The target is the flagellar biosynthesis protein FliS from Nocardioidaceae.

Target sequence: MYGNTSMSGRGARNAYVDNSVATASPERLLVMLCDRLVLDVQRGVAALRGGMPGEAHSQLVHAQEVVTHLRSTLRVEGWDGGPGLASLYDWLHAQLVQANIRKDAALAEGCLSLAQDLASTWREAALQAAAPTQ

Starting nanobody (VHH), numbered sequentially along the chain: QWQLVESGGGLVQAGGSLRLSCTASGFTFSDHSMAWYRQTAGNEREWVAFIDSDDGTFYAKSVKGRFTISRDNAKNTVYLQMNSLKPEDTAVYYCATVEYDDSGTPTEHWGQGTPVTVSS

This is the structural model for those sequences.
């Protein structure tokens, strides 16, 4: 969502664009973060398979930071799924750490598989939240 | 020493069922999350299912509705009930857990795996 003018002026870079990002639904924000996570892990796997451990480190550390952010913004109180999702994020974080330390492409592929399922889950939730009630 | 031992794999026809078990020893099983992964030809490792210490469960999209993860803390065992099996489910299945040291540094622990073959 960009721009807040009928002209092509600065609307996309102004408050209208910023307000659109700031008012994105919780599900939409989670999809955006999970898409970034998938990309980071994909690049990490490719770097491990290609014998580029420095690039793998960079990508897998970025992935860990995204998971840390997802975990830190999760409200575990007030809904039954919160504690379980917190545990899953902790699990994924631990696996990303170990994939990087061991330079283990297979472990990183498992992380990618999990990240892809998370992204799909939040995308479905965002679509359902946007669907008309009528 | 943390040990995980899988069992219950084998040959089964498509549409059939299998129940995998993973028995844990050397740690307080009830305090730890458990997961199942599978590895197919070409060294692809795929997450399958996850269960936390409070029985919260999550499933990969490819198995949701067909597979059920559960745990029995009295037996230090996590299970994977696999129904409506497809040839695509052919893999070596591993259970896993994570140990954290005093610094919070994780170390993963894996079983040796149990092979599952689903014939058409």
């Amino acid at each position: 969502m960009y721009g807040n003018t009928s002209m092509s002026g600065r609307g996309a870079r102004n408050a209208y664009v910023d307000n659109s990002v700031a008012t994105a639904s919780p599900e939409r924000l989670l999809v955006m973060l999970c898409d970034r996570l998938v990309l980071d892990v994909q690049r990490g796997v490719a770097a491990l398979r290609g014998g580029m451990p420095g690039e793998a480190h960079s990508q897998l550390v970025h992935a860990q930071e995204v998971v840390t952010h997802l975990r830190s913004t999760l409200r575990v109180e007030g809904w039954d799924g919160g504690p379980g999702l917190a545990s899953l994020y902790d699990w994924l974080h631990a696996q990303l750490v170990q994939a990087n330390i061991r330079k283990d492409a297979a472990l990183a592929e498992g992380c990618l598989s999990l990240a892809q399922d998370l992204a799909s889950t939040w995308r479905e939730a965002a679509l359902q939240a946007a669907a008309p009630t009528q | 020493q943390w040990q995980l031992v899988e069992s219950g794999g084998g040959l089964v026809q498509a549409g059939g069922s299998l129940r995998l078990s993973c028995t844990a020893s050397g740690f307080t099983f009830s305090d730890h999350s458990m997961a199942w992964y599978r590895q197919t030809a070409g060294n692809e490792r795929e997450w399958v299912a996850f269960i936390d210490s409070d029985d919260g469960t999550f499933y990969a999209k490819s198995v949701k509705g067909r597979f059920t993860i559960s745990r029995d803390n009295a037996k230090n065992t996590v299970y994977l009930q696999m129904n409506s099996l497809k040839p695509e489910d052919t893999a070596v299945y591993y259970c896993a857990t994570v140990e954290y040291d005093d610094s919070g540094t994780p170390t993963e622990h894996w079983g040796q795996g149990t092979p599952v073959t689903v014939s058409s």

All structures and binding effects here are model predictions, and experiments might show something different.

The first variant combined p.Asp52Tyr in CDR2 with p.Glu108Tyr in CDR3. In the starting design, the initial reference, Asp52 rested against target Ser87, while Glu108 touched target Gln98 and formed a salt bridge with Arg102. The pair was predicted to weaken binding greatly. No reliable binding arrangement emerged; either new ring might have crowded the interface.

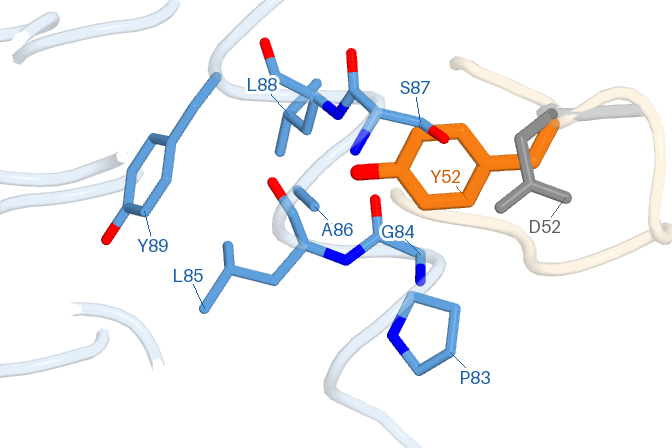
The p.Asp52Tyr swap overlaid on the reference pose near target Pro83 to Tyr89, with the old side chain gray, the new one orange and target residues blue. Dashes in these pictures mark polar contacts in a single prediction; some don't hold up in repeat predictions, and the text doesn't count them.

The swap p.Phe58Leu replaced a CDR2 ring lying across target Gly84, Leu85 and Leu88. Against the reference, it was predicted to leave a much poorer binder. The nanobody could not be placed with confidence. Leucine is also hydrophobic, so the ring's reach and flat face probably mattered.

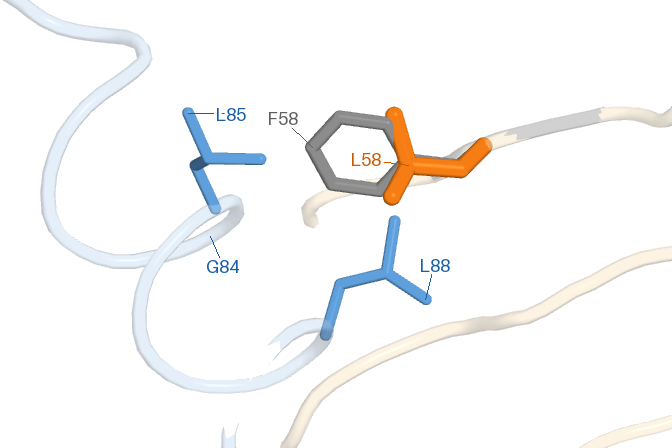
The p.Phe58Leu swap on the reference pose, beside target Gly84, Leu85 and Leu88.

Next, p.Glu108Tyr alone removed the glutamate contacting target Gln98 and Arg102. For this binder, the swap severely hindered modelled binding. No dependable complex formed, perhaps because tyrosine was too bulky here. This swap could therefore account for the first variant's loss by itself.

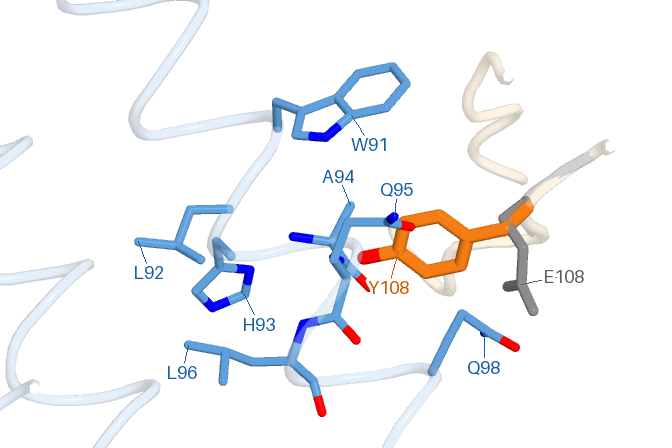
The p.Glu108Tyr swap on the reference pose, near target Trp91, Gln95 and Gln98.

In CDR1, p.Ala35Trp enlarged a small residue that sat against target Trp91. This form was predicted to grip the target far less tightly. Its placement was uncertain, plausibly because a space suited to alanine's methyl group could not hold an indole ring.

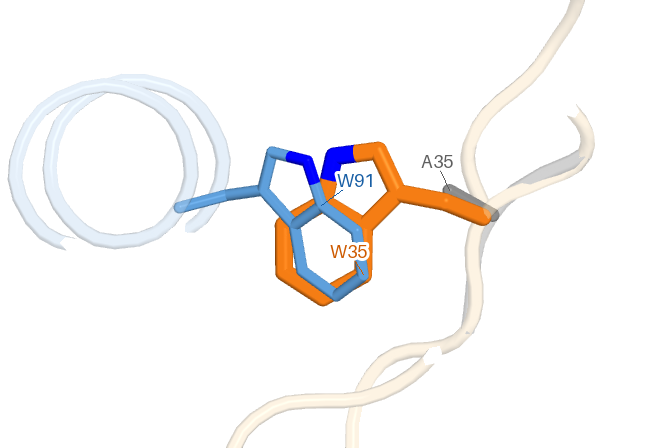
The p.Ala35Trp swap on the reference pose, beside target Trp91.

The swaps p.Asp52Leu and p.Val98Glu changed the contact with target Ser87 and a CDR3 valine touching target Trp91 and Ala94. Together they sharply weakened computed binding. No trustworthy arrangement remained. Burying a carboxylate beside the target's tryptophan could be costly, although the two effects were not separated.

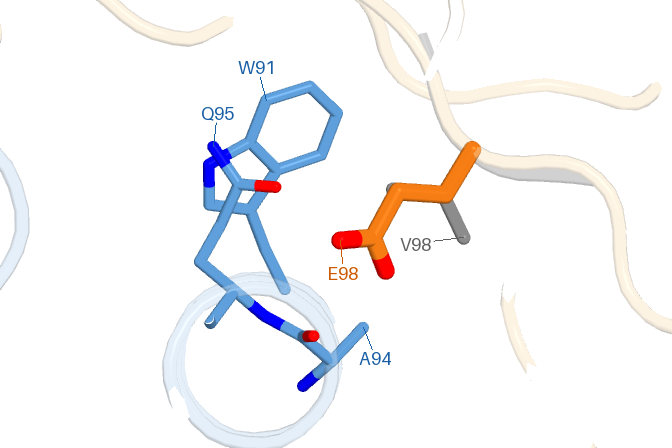
The p.Val98Glu swap on the reference pose, near target Trp91, Ala94 and Gln95.

Another variant paired p.Phe58Gly, removing the ring over target Gly84, Leu85 and Leu88, with p.Tyr100Lys, replacing a CDR3 tyrosine that grazed target Asp90 and Ala94. The prediction was a much poorer binder than the reference. Its contacts could not be assigned. Losing the phenylalanine was a plausible cause, given the earlier leucine result, but lysine may have contributed.

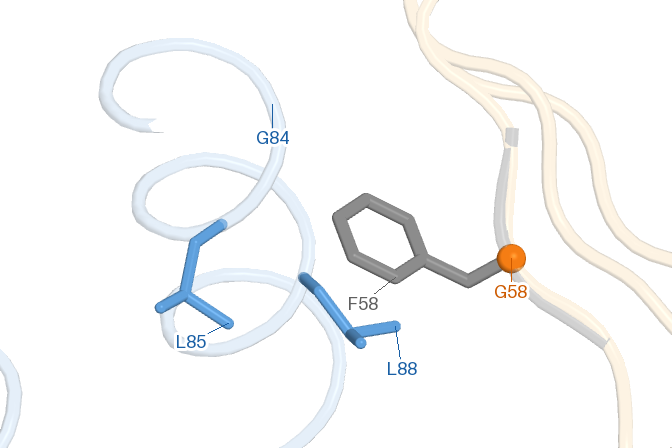
The p.Phe58Gly swap on the reference pose, beside target Gly84, Leu85 and Leu88.

The swaps p.Phe50Leu and p.Thr97Val came together. In CDR2, Phe50 pressed against target Ser87, Leu88 and Trp91, whereas CDR3's Thr97 only brushed that tryptophan. The combination strongly hindered predicted binding. No clear binding mode survived, possibly because leucine underfilled the ring's space, though neither swap was isolated.

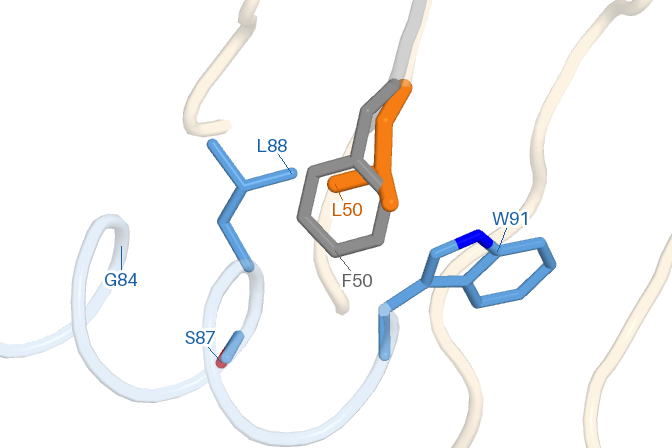
The p.Phe50Leu swap on the reference pose, among target Gly84, Ser87, Leu88 and Trp91.

With p.Met34Glu, a charge replaced a CDR1 methionine that had only marginal contact with target Trp91. This form was expected to hold the target far less tightly. The complex was poorly defined, and direct contacts offered little explanation. This position usually points into a nanobody's core, where a charge could disturb the fold.

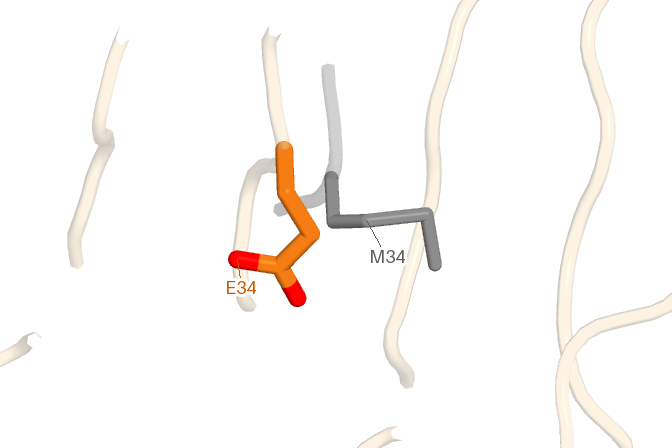
The p.Met34Glu swap, with no target residue close enough to be drawn.

Within CDR3, p.Thr97Asn accompanied p.Pro106Leu. Thr97 skimmed target Trp91, while Pro106 lay against target Ala94 and Val97 and shared a backbone hydrogen bond with target Gln98. The pair greatly weakened modelled binding. No convincing placement was found; either swap might have altered the loop's shape.

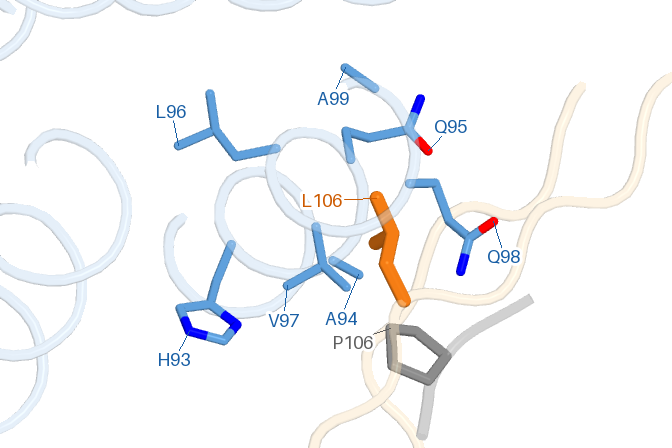
The p.Pro106Leu swap on the reference pose, near target Ala94, Val97 and Gln98.

The swap p.Ser33Pro changed a CDR1 serine resting on target Trp91. Against the reference, it was predicted to give a much better binder. Proline kept that contact, while binder Glu108 gained one with target Leu107 and binder Val98 lost its contact with target Ala94. Proline's compact, nonpolar ring may have suited the tryptophan or stiffened the loop. This variant became the reference.

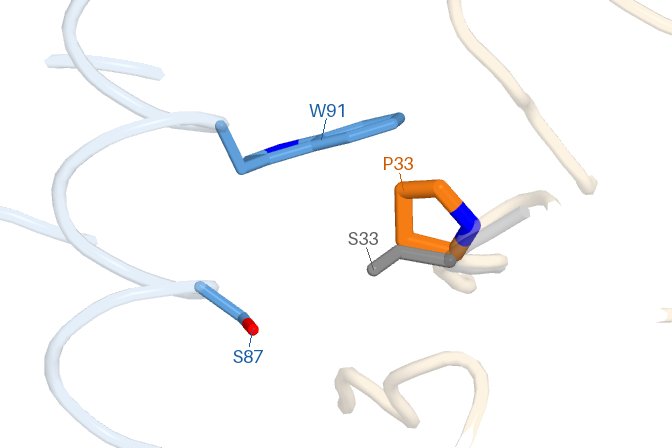
The p.Ser33Pro swap beside target Ser87 and Trp91.

On that background, p.Pro33Phe and p.Phe58Ile replaced the proline against target Trp91 and the ring over target Gly84, Leu85 and Leu88. They severely hindered computed binding. The binder's position became uncertain, perhaps through crowding at position 33, lost coverage at 58, or both.

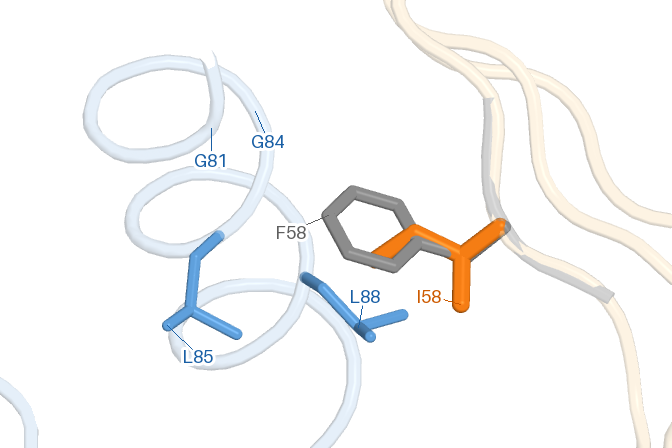
The p.Phe58Ile swap on the reference pose, near target Gly81, Gly84, Leu85 and Leu88.

The next variant joined p.Phe50Ala, at the ring contacting target Ser87, Leu88 and Trp91, with p.Thr107Leu, at a CDR3 residue lightly touching target Gln98 and Arg102. Its predicted grip was far looser. No reliable interface emerged. A cavity left by alanine seemed likely, although position 50 had again changed alongside another.

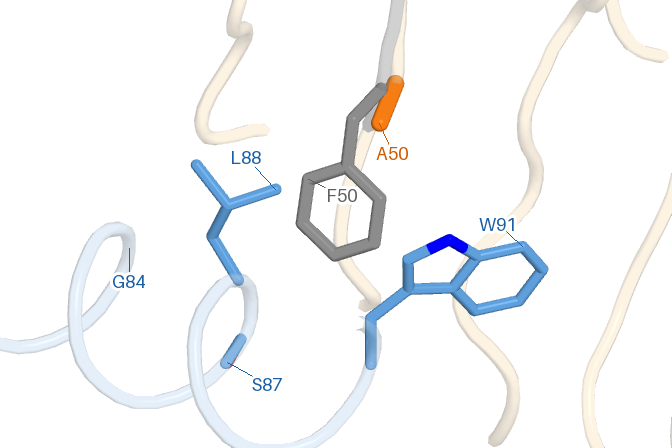
The p.Phe50Ala swap on the reference pose, among target Gly84, Ser87, Leu88 and Trp91.

The swaps p.Pro106Leu and p.Glu108Gln altered the proline against target Ala94, Val97 and Gln98 and the glutamate against target Gln98, Arg102 and Leu107. They were predicted to weaken binding greatly. Leucine kept the backbone hydrogen bond to target Gln98 but lost Val97. Glutamine gained a hydrogen bond to target Gln95 but gave up the Arg102 salt bridge. Both variants carrying p.Pro106Leu had fared badly, suggesting, without proving, that proline's shape mattered.

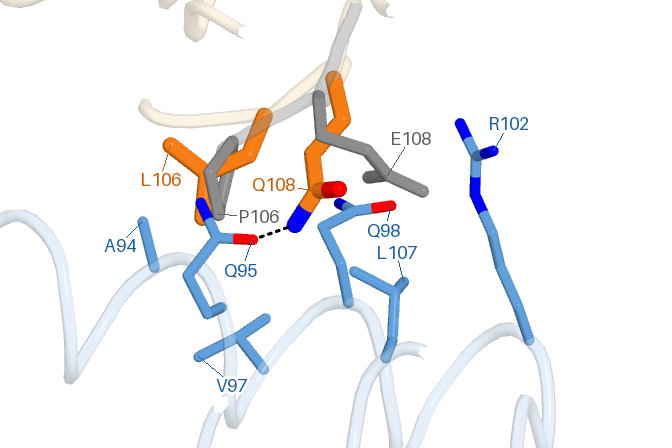
The p.Pro106Leu and p.Glu108Gln swaps with target Ala94, Gln95, Val97, Gln98, Arg102 and Leu107.

In CDR2, p.Gly56Ser changed a glycine with no lasting target contact. Against the reference, the modelled result was a much poorer binder. It could not be positioned reliably, and the contacts did not explain why. Glycine may have allowed a backbone turn that serine strained.

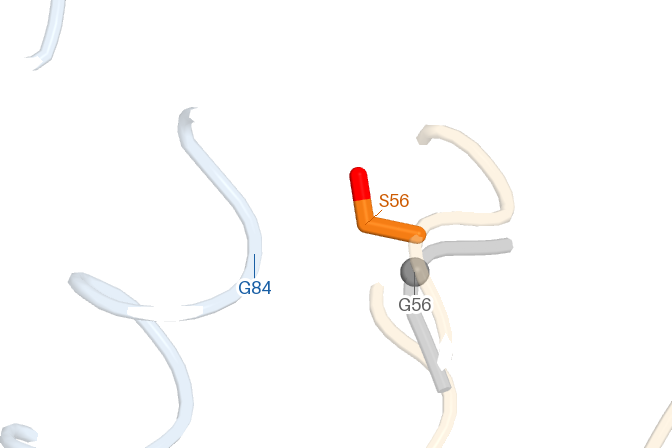
The p.Gly56Ser swap near target Gly84.

The pair p.Val98His and p.Thr107Met replaced the valine against target Trp91 and the threonine grazing target Gln98 and Arg102. For this binder, the combination was predicted to be roughly binding-neutral. Histidine touched target Trp91 and Ala94, while methionine made no consistent contact. Small gains and losses may have cancelled, and neither swap was kept.

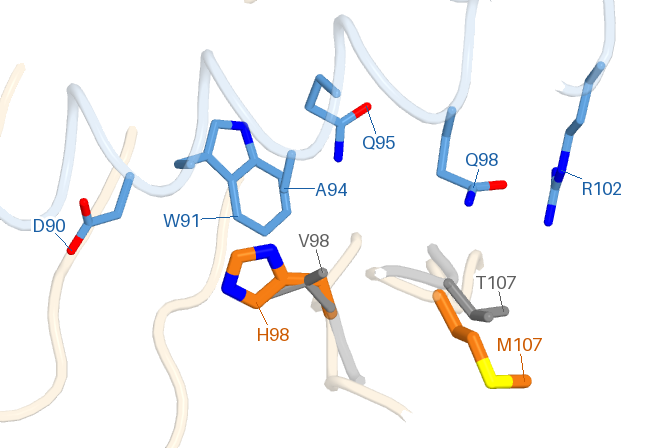
The p.Val98His and p.Thr107Met swaps near target Trp91, Ala94, Gln98 and Arg102.

The swap p.Asp52Arg reversed the charge of the residue resting on target Ser87. This form was computed to grip the target far less tightly. No settled arrangement was found. Arginine's length, its positive charge or both may have suited this site poorly.

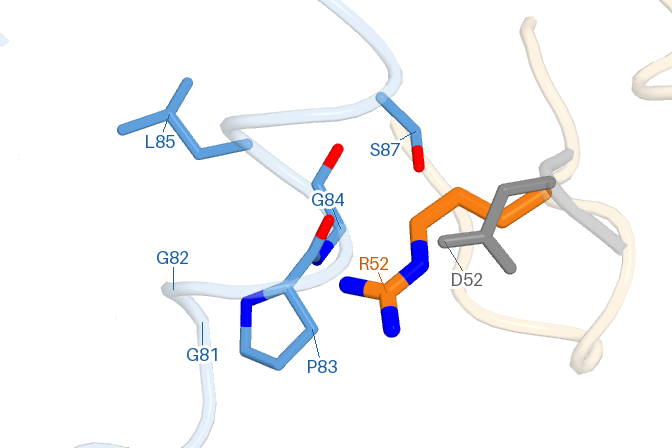
The p.Asp52Arg swap on the reference pose, near target Gly81 to Leu85 and Ser87.

Then p.Asp52Asn and p.Glu108Thr neutralized the aspartate beside target Ser87 and the glutamate contacting target Gln98, Arg102 and Leu107. Together they strengthened predicted binding. Asparagine added a hydrogen bond to target Ser87, and threonine made one to target Gln95. The glutamate's contacts, salt bridge included, disappeared, as did binder Pro106's backbone bond to target Gln98. Well-placed neutral hydrogen bonds may have outweighed those losses, though neither swap could be credited alone. Both joined Pro33 in the new reference.

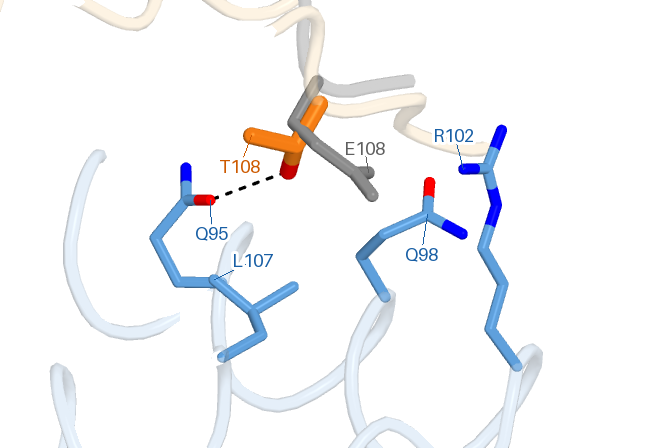
The p.Glu108Thr swap with target Gln95, Gln98, Arg102 and Leu107.

The swap p.Val98Phe enlarged the valine touching target Trp91. Against the reference, it was predicted to leave a much poorer binder. Phenylalanine reached target Asp90, Trp91 and Ala94, but binder Tyr100 lost its contact with target Ala94. Larger than the histidine tolerated earlier, this ring may have displaced its own loop, so touching more residues need not mean fitting better.

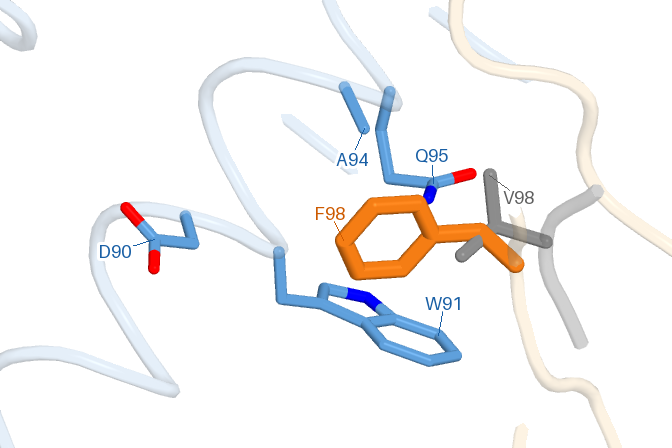
The p.Val98Phe swap among target Asp90, Trp91, Ala94 and Gln95.

The best design overall carried p.Ser33Pro, p.Asp52Asn and p.Glu108Thr. It had a confidently modelled interface and was predicted to bind far better than the start.

Final sequence: QWQLVESGGGLVQAGGSLRLSCTASGFTFSDHPMAWYRQTAGNEREWVAFINSDDGTFYAKSVKGRFTISRDNAKNTVYLQMNSLKPEDTAVYYCATVEYDDSGTPTTHWGQGTPVTVSS

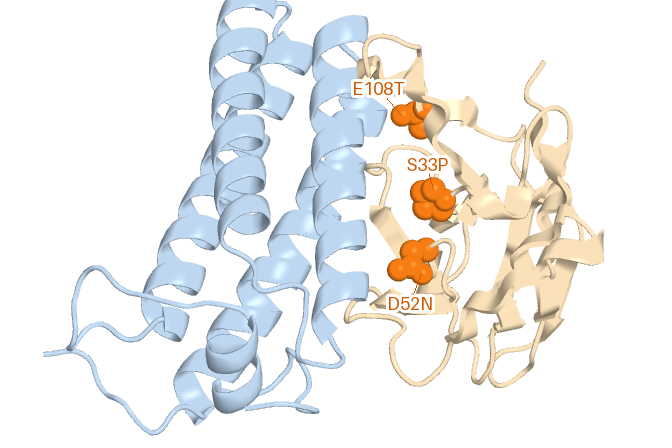
The whole final complex, with the target pale blue, the binder pale orange and side chains differing from the start as orange spheres.

The predictions favored a close fit around Trp91 on the target's helical face, supplied by compact, nonpolar binder residues Pro33, Ala35, Ala96 and Val98 and the rings of Tyr37 and Phe50. Binder Phe50 and Phe58 covered target Leu88, while Pro106 met target Ala94 and Val97. At binder positions 52 and 108, the preferred pairing was short, neutral and polar, hydrogen bonding to target Ser87 and Gln95. Framework residues Arg45, Trp47, Lys61 and Trp110 extended the interface along target Ala106 to Glu124, but were never varied.

The predictions argued against large rings at binder positions 35, 98 and 108, arginine at 52 and a smaller residue at 58. Less certainly, because those swaps came in pairs, they also disfavored shrinking Phe50 or replacing Pro106. They favored keeping binder Met34 and Gly56, which probably supported the binding surface despite making little contact themselves.